# Mutating a nanobody against a bacterial tetraphosphatase

An aspartate in a surface loop marks this site on the asymmetrical bis(5'-nucleosyl)-tetraphosphatase of the Bacteroidota/Chlorobiota group. The binder is a nanobody (VHH).

Target sequence: MVLEDRSYGFVIFRINEGEIEFLLIKHKKGHWSFPKGHKNYGESEIEAATRELEEETGLKNIDIKDESISFEEKYNYHFKQKPIKKTVKYYLGQANTREIVRPDNYEVMEYTWCDFDKAKELITFDNTIEVLEDSNKIIKSLIQ

Starting nanobody: EVQLVESGGGLVQAGGSLRLSCVASGITIEDLLLAWYRQPPGNERDWVATIFEDIKNYADSVKGRFTVSRDNAKNTLYLQMNSLEPEDTATYYCWDVNNKIWGQGTLVTVSS

In silico complex, binder last:
């Protein structure tokens, strides 16, 4: 039987001098991705994503876009010799340029705001790059 | 005047299928971010599926059973619903995310 693991997070963007910038975080394990984490007991998915965003980055006054906008990445890993199917669901949120990111310095060691091309260069995993690409297309449609 | 008009709802037995349509007028759907929502009796509207170009996403409760699609030439959004369950009973609405316009809804009743 394949075990499942689920996490919830955000693609966070801002408009800085007319340009779309994405928030990337560097995990303690060295890879760059979007902020995410597990649900706590009794949370909805978006409540979990919102709480994890604040815990990892300090951001809390985010314009959360319509909940119908989400992006998933899926990958497999092994834990104690058992295959695990991981799904991460990301919602879309917009920060203003006045928001200050404060990494938790436990799970999240660094952060950067970067444009699409730099984000694509920094992101470690291909399935996360797909999330970046899809979100960029949708952000462009929303800000027209 | 921009309008979204849903159709294709009705009564179907559990395990059955329906295809919903949402025809747009006064606006071209090709570049729009479009979604289906449903409102079960006595409850709030719940997200079902979203489509933008070839990007599609689904609520967990409908994954593998529902497919969203569109026909730009007919200016129509579709929801193909298979393996219907009684909990799928709801009024289904199309939603234009860009312009914040709701359709009027079409009722789907799934009997056991």
């Amino acid at each position: 039987m394949v075990l499942e693991d689920r996490s919830y997070g955000f693609v966070i963007f801002r408009i800085n001098e007319g340009e779309i910038e994405f928030l990337l975080i560097k995990h303690k394990k060295g890879h760059w991705s979007f902020p995410k984490g597990h649900k706590n007991y009794g949370e909805s998915e978006i409540e979990a994503a919102t709480r994890e965003l604040e815990e990892e980055t300090g951001l809390k006054n985010i314009d959360i876009k319509d909940e119908s906008i989400s992006f998933e990445e899926k990958y497999n890993y092994h834990f104690k010799q058992k295959p695990i199917k991981k799904t991460v669901k990301y919602y879309l949120g917009q920060a203003n340029t006045r928001e200050i990111v404060r990494p938790d310095n436990y799970e999240v060691m660094e952060y950067t705001w970067c444009d699409f091309d730099k984000a694509k260069e920094l992101i470690t995993f291909d399935n996360t790059i797909e999330v970046l690409e899809d979100s960029n297309k949708i952000i462009k449609s929303l800000i027209q | 005047e921009v309008q979204l008009v849903e159709s294709g709802g009705g009564l179907v037995q559990a395990g059955g299928s329906l295809r919903l349509s949402c025809v747009a007028s006064g606006i071209t759907i090709e570049d729009l971010l479009l979604a289906w929502y449903r409102q079960p009796p006595g409850n709030e509207r719940d997200w079902v599926a979203t489509i933008f170009e070839d990007i599609k996403n689904y609520a967990d409760s409908v994954k593998g059973r529902f497919t969203v699609s569109r026909d730009n030439a007919k200016n129509t959004l579709y929801l193909q619903m298979n393996s219907l369950e009684p909990e799928d009973t709801a009024t289904y609405y199309c939603w234009d995310v860009n312009n914040k316009i709701w359709g009027q809804g079409t009722l789907v009743t799934v009997s056991s």

Residues are numbered sequentially along each chain, not by an antibody scheme. Every structure and effect described here is computed rather than measured.

That aspartate is the target's D66, and its loop continues through S68, I69 and S70. Alongside lies a helix bearing D134, K137, I138 and S141, while nearby strands supply the charged R6, E72 and K74. The nanobody meets this surface with all three CDR loops and part of its framework. Each mutant is made from the best design so far and compared with it, beginning with the starting nanobody.

## 1. L33F

Judge the L33F mutant: does predicted binding to the target drop?

Yes, it drops sharply. The binder's L33, in CDR1, rests against the target's I69 and I138, bridging loop and helix. With phenylalanine there, the complex cannot be modelled reliably. The ring is hydrophobic too, but probably too bulky for the space. Leucine stays.

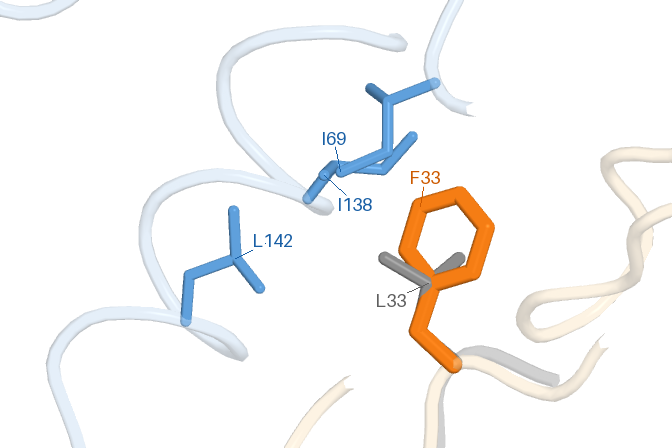
L33F beside the target's I69, I138 and L142, with the old side chain gray, the new one orange and target residues blue. Here and below, any dashes link polar atoms that lie close in one sampled model; some don't hold up in repeat predictions, and the text doesn't count them.

## 2. E53D

What does E53D do to the interaction with the target?

It loosens the predicted interaction and is dropped. The binder's E53, in CDR2, only grazes the target's K137, yet the aspartate mutant has no well-defined binding position. The charge is conserved, so glutamate's extra reach may matter, though so light a contact explains little.

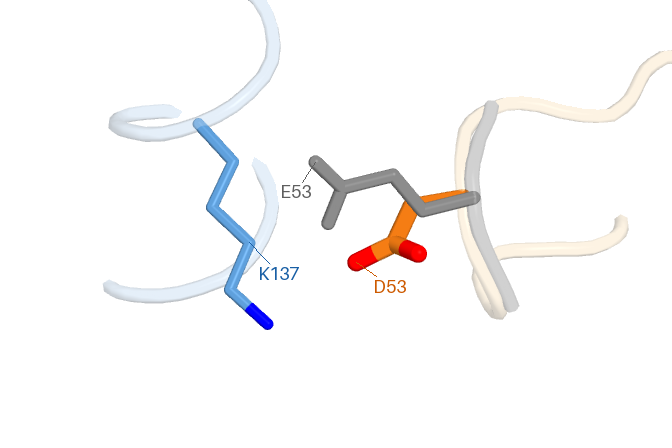
E53D near the target's K137.

## 3. F52M

Might F52M make this nanobody a weaker binder?

Yes, a much weaker one in the prediction. The binder's F52, in CDR2, lies across K137, I138 and S141 of the target helix, and the methionine mutant finds no dependable fit. A flat, rigid ring likely covers this stretch better than a flexible chain, so phenylalanine remains.

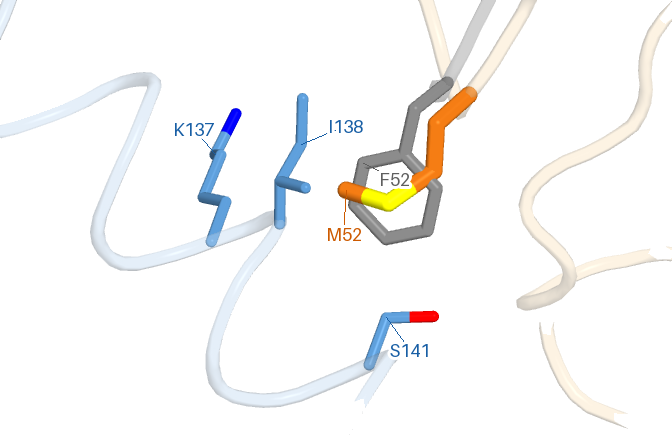
F52M with the target's K137, I138 and S141.

## 4. I55L

Does I55L leave predicted binding unchanged?

No, it goes far down, and the mutation is discarded. The binder's I55, also in CDR2, leans on the target's D134 and K137. With leucine, the nanobody's placement becomes uncertain. The two side chains are isomers, which suggests that shape matters here: isoleucine branches closer to the backbone.

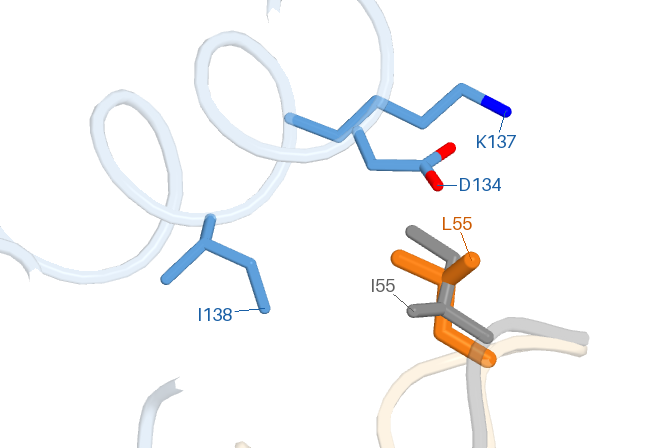
I55L with the target's D134, K137 and I138.

## 5. I55H

Consider I55H: does expected binding fall?

Yes, steeply, so I55 stays. Histidine is polar and might seem a good neighbor for the target's D134 and K137, but no trustworthy complex emerges. A flat imidazole presumably cannot reproduce the way isoleucine fits against the carbon portions of those side chains.

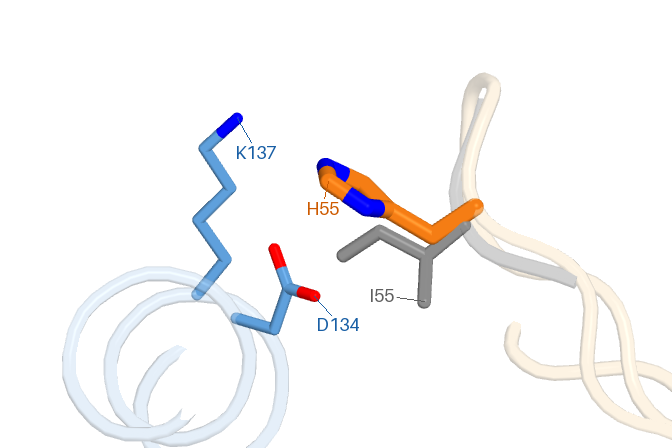
I55H, laid onto the earlier design's pose, near the target's D134 and K137.

## 6. N98L

How does N98L affect the interaction?

It greatly loosens the modelled interaction and is rejected. The binder's N98, in CDR3, hydrogen-bonds to both the backbone and the side chain of the target's S141. The leucine mutant has no settled position on the target. Leucine is similar in size but its side chain cannot form hydrogen bonds, which is the likely cost.

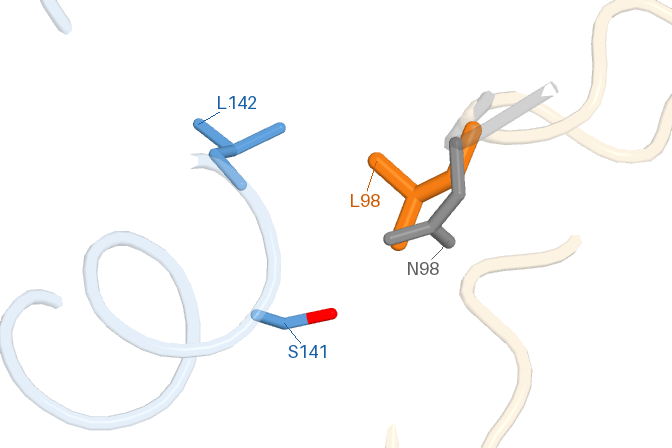
N98L beside the target's S141 and L142.

## 7. N57T

Would N57T make the nanobody a weaker binder?

Not weaker; it is predicted to be stronger. The binder's N57, in CDR2, hydrogen-bonds to the backbone of the target's S70, whereas threonine merely brushes S68 and S70. The contacts do not explain the gain, since a hydrogen bond disappears. Perhaps a compact, β-branched residue steadies the binder's local backbone. This mutant becomes the best design so far.

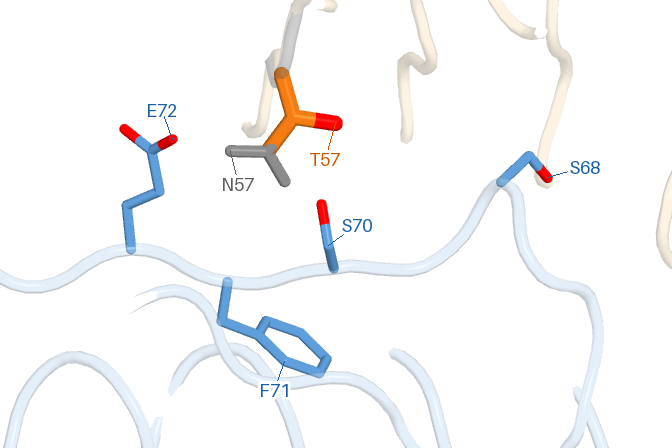
N57T near the target's S68, S70, F71 and E72.

## 8. E53P

Is predicted binding the same after E53P?

No, it falls a long way, and glutamate is retained. The binder's E53 has only its faint contact with the target's K137, but with proline no reliable arrangement is found. Proline removes the charge and restricts the backbone, which might disturb the neighboring F52 and I55 in CDR2.

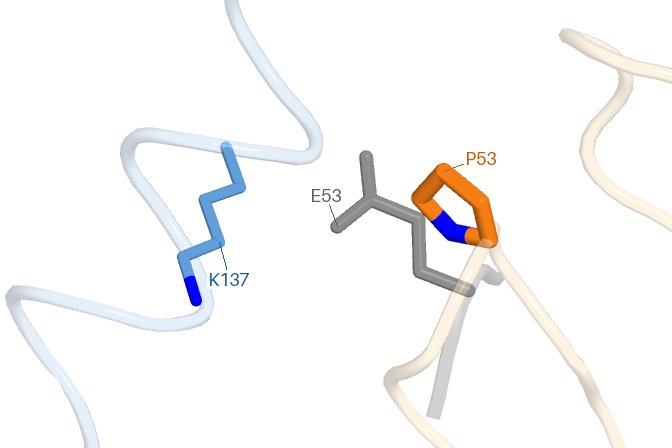
E53P near the target's K137.

## 9. L33M

Judge L33M: does modelled binding decline?

Yes, heavily, so the mutation is set aside. Leucine's contacts with the target's I69 and I138 give way to a complex too uncertain to interpret. Methionine is longer and more flexible than leucine and, like phenylalanine, may reach farther than this space allows.

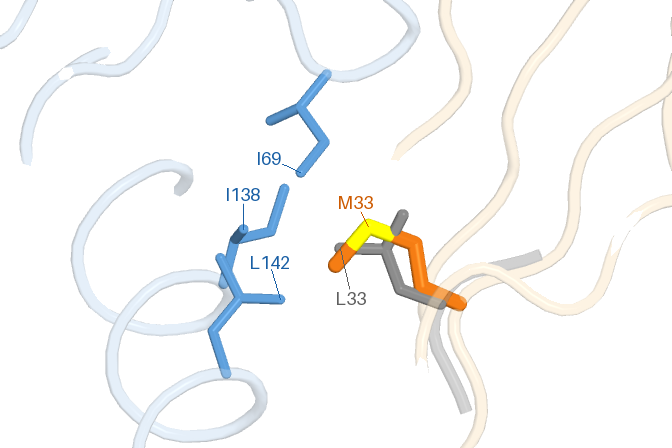
L33M with the target's I69, I138 and L142.

## 10. L33V

What does L33V do to the interaction?

It tightens the predicted interaction considerably. Valine keeps both contacts with the target's I69 and I138, and new ones appear in CDR3: the binder's V97 reaches I69, and its K100 forms a salt bridge with the target's D66. A shorter side chain plausibly lets the surfaces settle closer, which also fits the losses with phenylalanine and methionine. The best design so far now carries N57T and L33V.

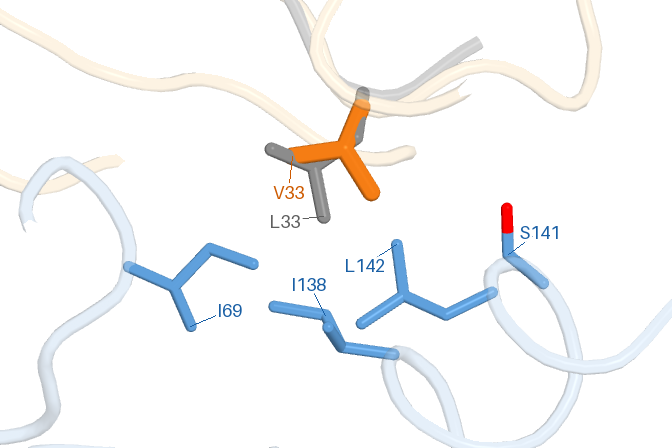
L33V with the target's I69, I138, S141 and L142.

## 11. E53K

Could E53K make this a weaker binder?

Yes, far weaker by prediction, and it is not kept. Glutamate skims the target's K137, while lysine holds no consistent contact with the target. Repulsion between the two lysines is plausible. Charge cannot be the whole story, however, because aspartate also loses ground here.

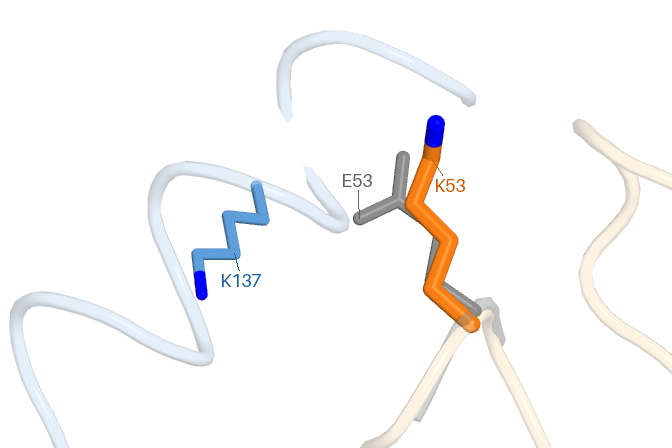
E53K near the target's K137.

## 12. W95N

Does W95N leave computed binding where it is?

No, it goes down greatly. The binder's W95, in CDR3, both hydrogen-bonds to the target's D66 and presses against it. With asparagine, the binding geometry is unresolved. An amide can donate a hydrogen bond too, but it probably lacks the reach and broad surface of the indole. Tryptophan stays.

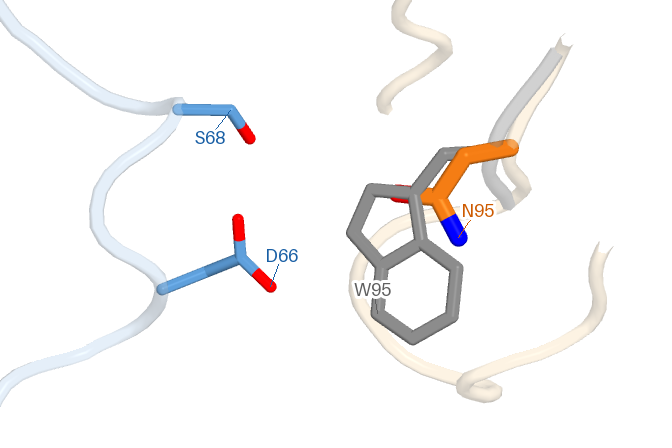
W95N, laid onto the earlier design's pose, near the target's D66 and S68.

## 13. N98Y

Take N98Y: does predicted binding drop?

Yes, by a wide margin, and N98 remains. Asparagine's hydrogen bonds to the target's S141 give way to a complex that cannot be placed with confidence. Tyrosine has a hydroxyl, but at the far end of a large ring. Together with the leucine mutant, this suggests that the position needs a short, polar side chain.

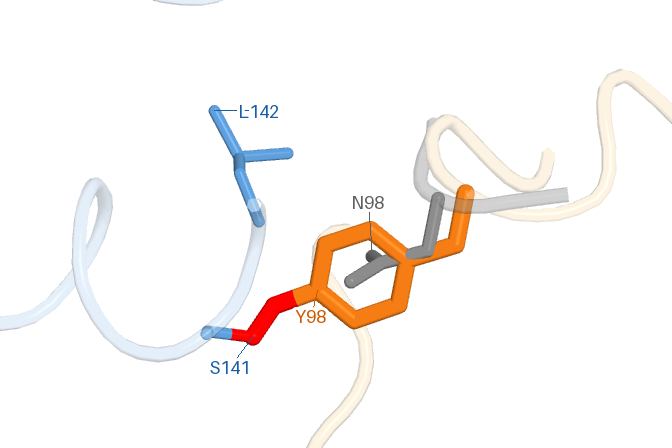
N98Y beside the target's S141 and L142.

## 14. D31E

What effect does D31E have on the interaction?

Nothing notable; the predicted interaction holds. The binder's D31, in CDR1, hydrogen-bonds to the target's S141 through its own backbone, and glutamate does the same. A main-chain bond can reasonably survive a slightly longer side chain. With no clear gain, the best design so far keeps D31.

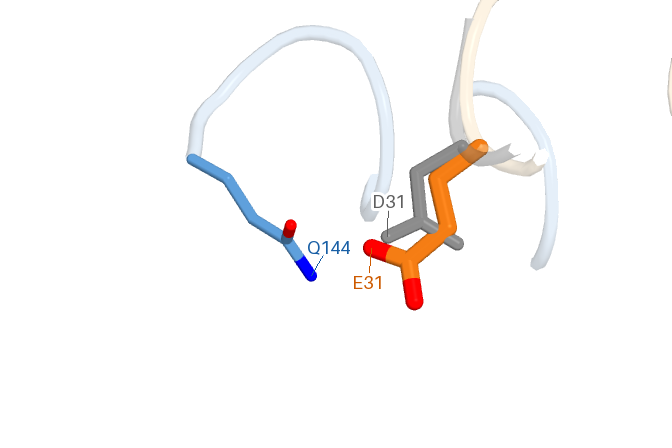
D31E near the target's Q144.

## 15. T57Y

Might T57Y weaken the binder?

Yes, it is predicted to weaken it severely. The binder's T57 sits lightly against the target's S68 and S70, and the tyrosine mutant has no credible binding position. Light contact need not mean spare room: the ring may crowd the target loop where asparagine and threonine both fit. Threonine is kept.

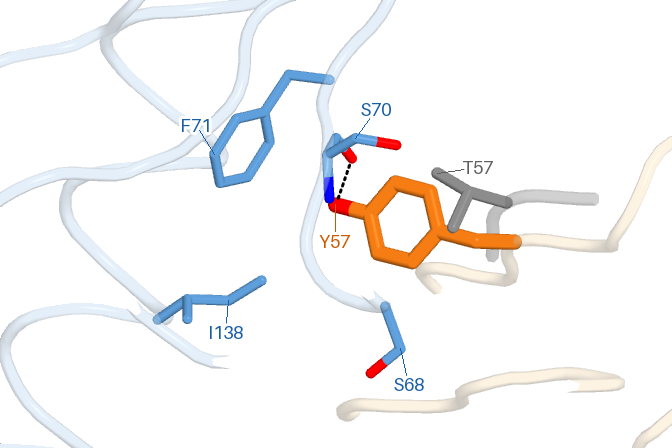
T57Y with the target's S68, S70, F71 and I138.

## 16. I55P

Is expected binding unchanged by I55P?

No, it goes down substantially, and the mutant is dropped. Isoleucine touches both D134 and K137 on the target, whereas proline keeps only D134. Its ring folds back onto the backbone, so it likely covers less of the helix and may also bend CDR2.

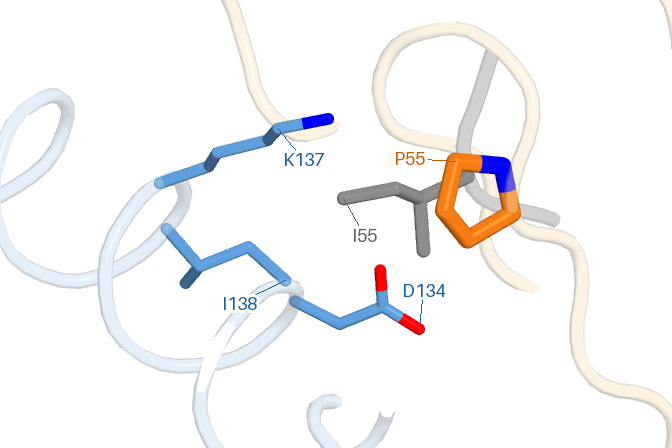
I55P with the target's D134, K137 and I138.

## 17. I55K

Judge I55K: does predicted binding fall?

Yes, it falls, so isoleucine stays. Lysine still lies against the target's D134 and adds a salt bridge to it, but loses contact with K137. Farther away, the binder's D60 loses its salt bridge with the target's R6. Two like-charge pairings also disappear, the binder's D60 with the target's E72 and the binder's K63 with the target's K74. The nanobody seems to shift, and the new salt bridge apparently cannot make up for isoleucine's fit.

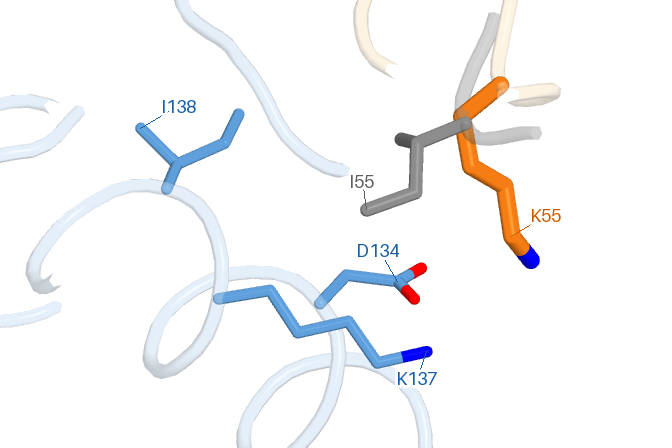
I55K with the target's D134, K137 and I138.

## 18. L32E

What does L32E do to the interaction?

It loosens the modelled interaction markedly and is rejected. The binder's L32, in CDR1, just grazes the target's S141, and glutamate makes no lasting target contact. The binder's I55 gains a contact with the target's I138, but the salt bridge from the binder's K100 to the target's D66 is lost. Leucine may support the shape of the binding loops, so that a charge here is felt across the interface.

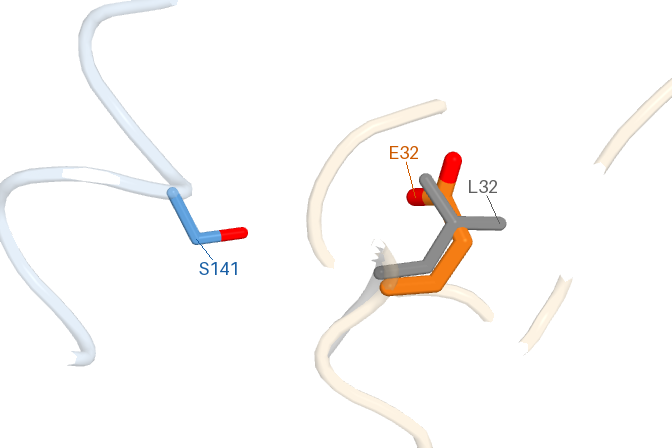
L32E near the target's S141.

## The best design

The overall best carries L33V and N57T. It is predicted to bind far better than the starting nanobody, and its interface is modelled with confidence.

Final sequence: EVQLVESGGGLVQAGGSLRLSCVASGITIEDLVLAWYRQPPGNERDWVATIFEDIKTYADSVKGRFTVSRDNAKNTLYLQMNSLEPEDTATYYCWDVNNKIWGQGTLVTVSS

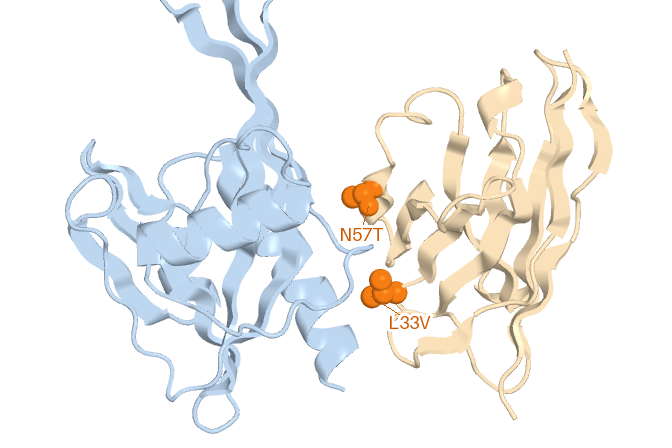
The whole final complex, with the target pale blue, the binder pale orange and the side chains changed from the start as orange spheres.

## What this target wants from a binder

The predictions favor a small, branched hydrophobic residue at binder position 33, against the target's I69 and I138, with valine the best of those tried. Along the target helix, they favor an aromatic ring at binder position 52, isoleucine at 55 and the short amide of N98 to hydrogen-bond with S141.

At the target loop, the favored design meets D66 with the large indole of W95, the hydrophobic V97 and the positive charge of K100, and keeps a compact threonine at 57. The binder's Y37, W47 and T50 contact the target's S68, while its D60 and K63 pair with the target's R6 and E72. Of these, only positions 57 and 95 are tested by mutation.

The predictions disfavor long or bulky side chains at binder position 33, a large ring at 57, a small residue at 95, leucine or tyrosine at 98, and proline at 53 or 55. They also discourage trading the fit of I55 for a salt bridge. Even the lightly touching L32 and E53 fare better left alone, while position 31, which bonds through its backbone, accepts either acidic residue.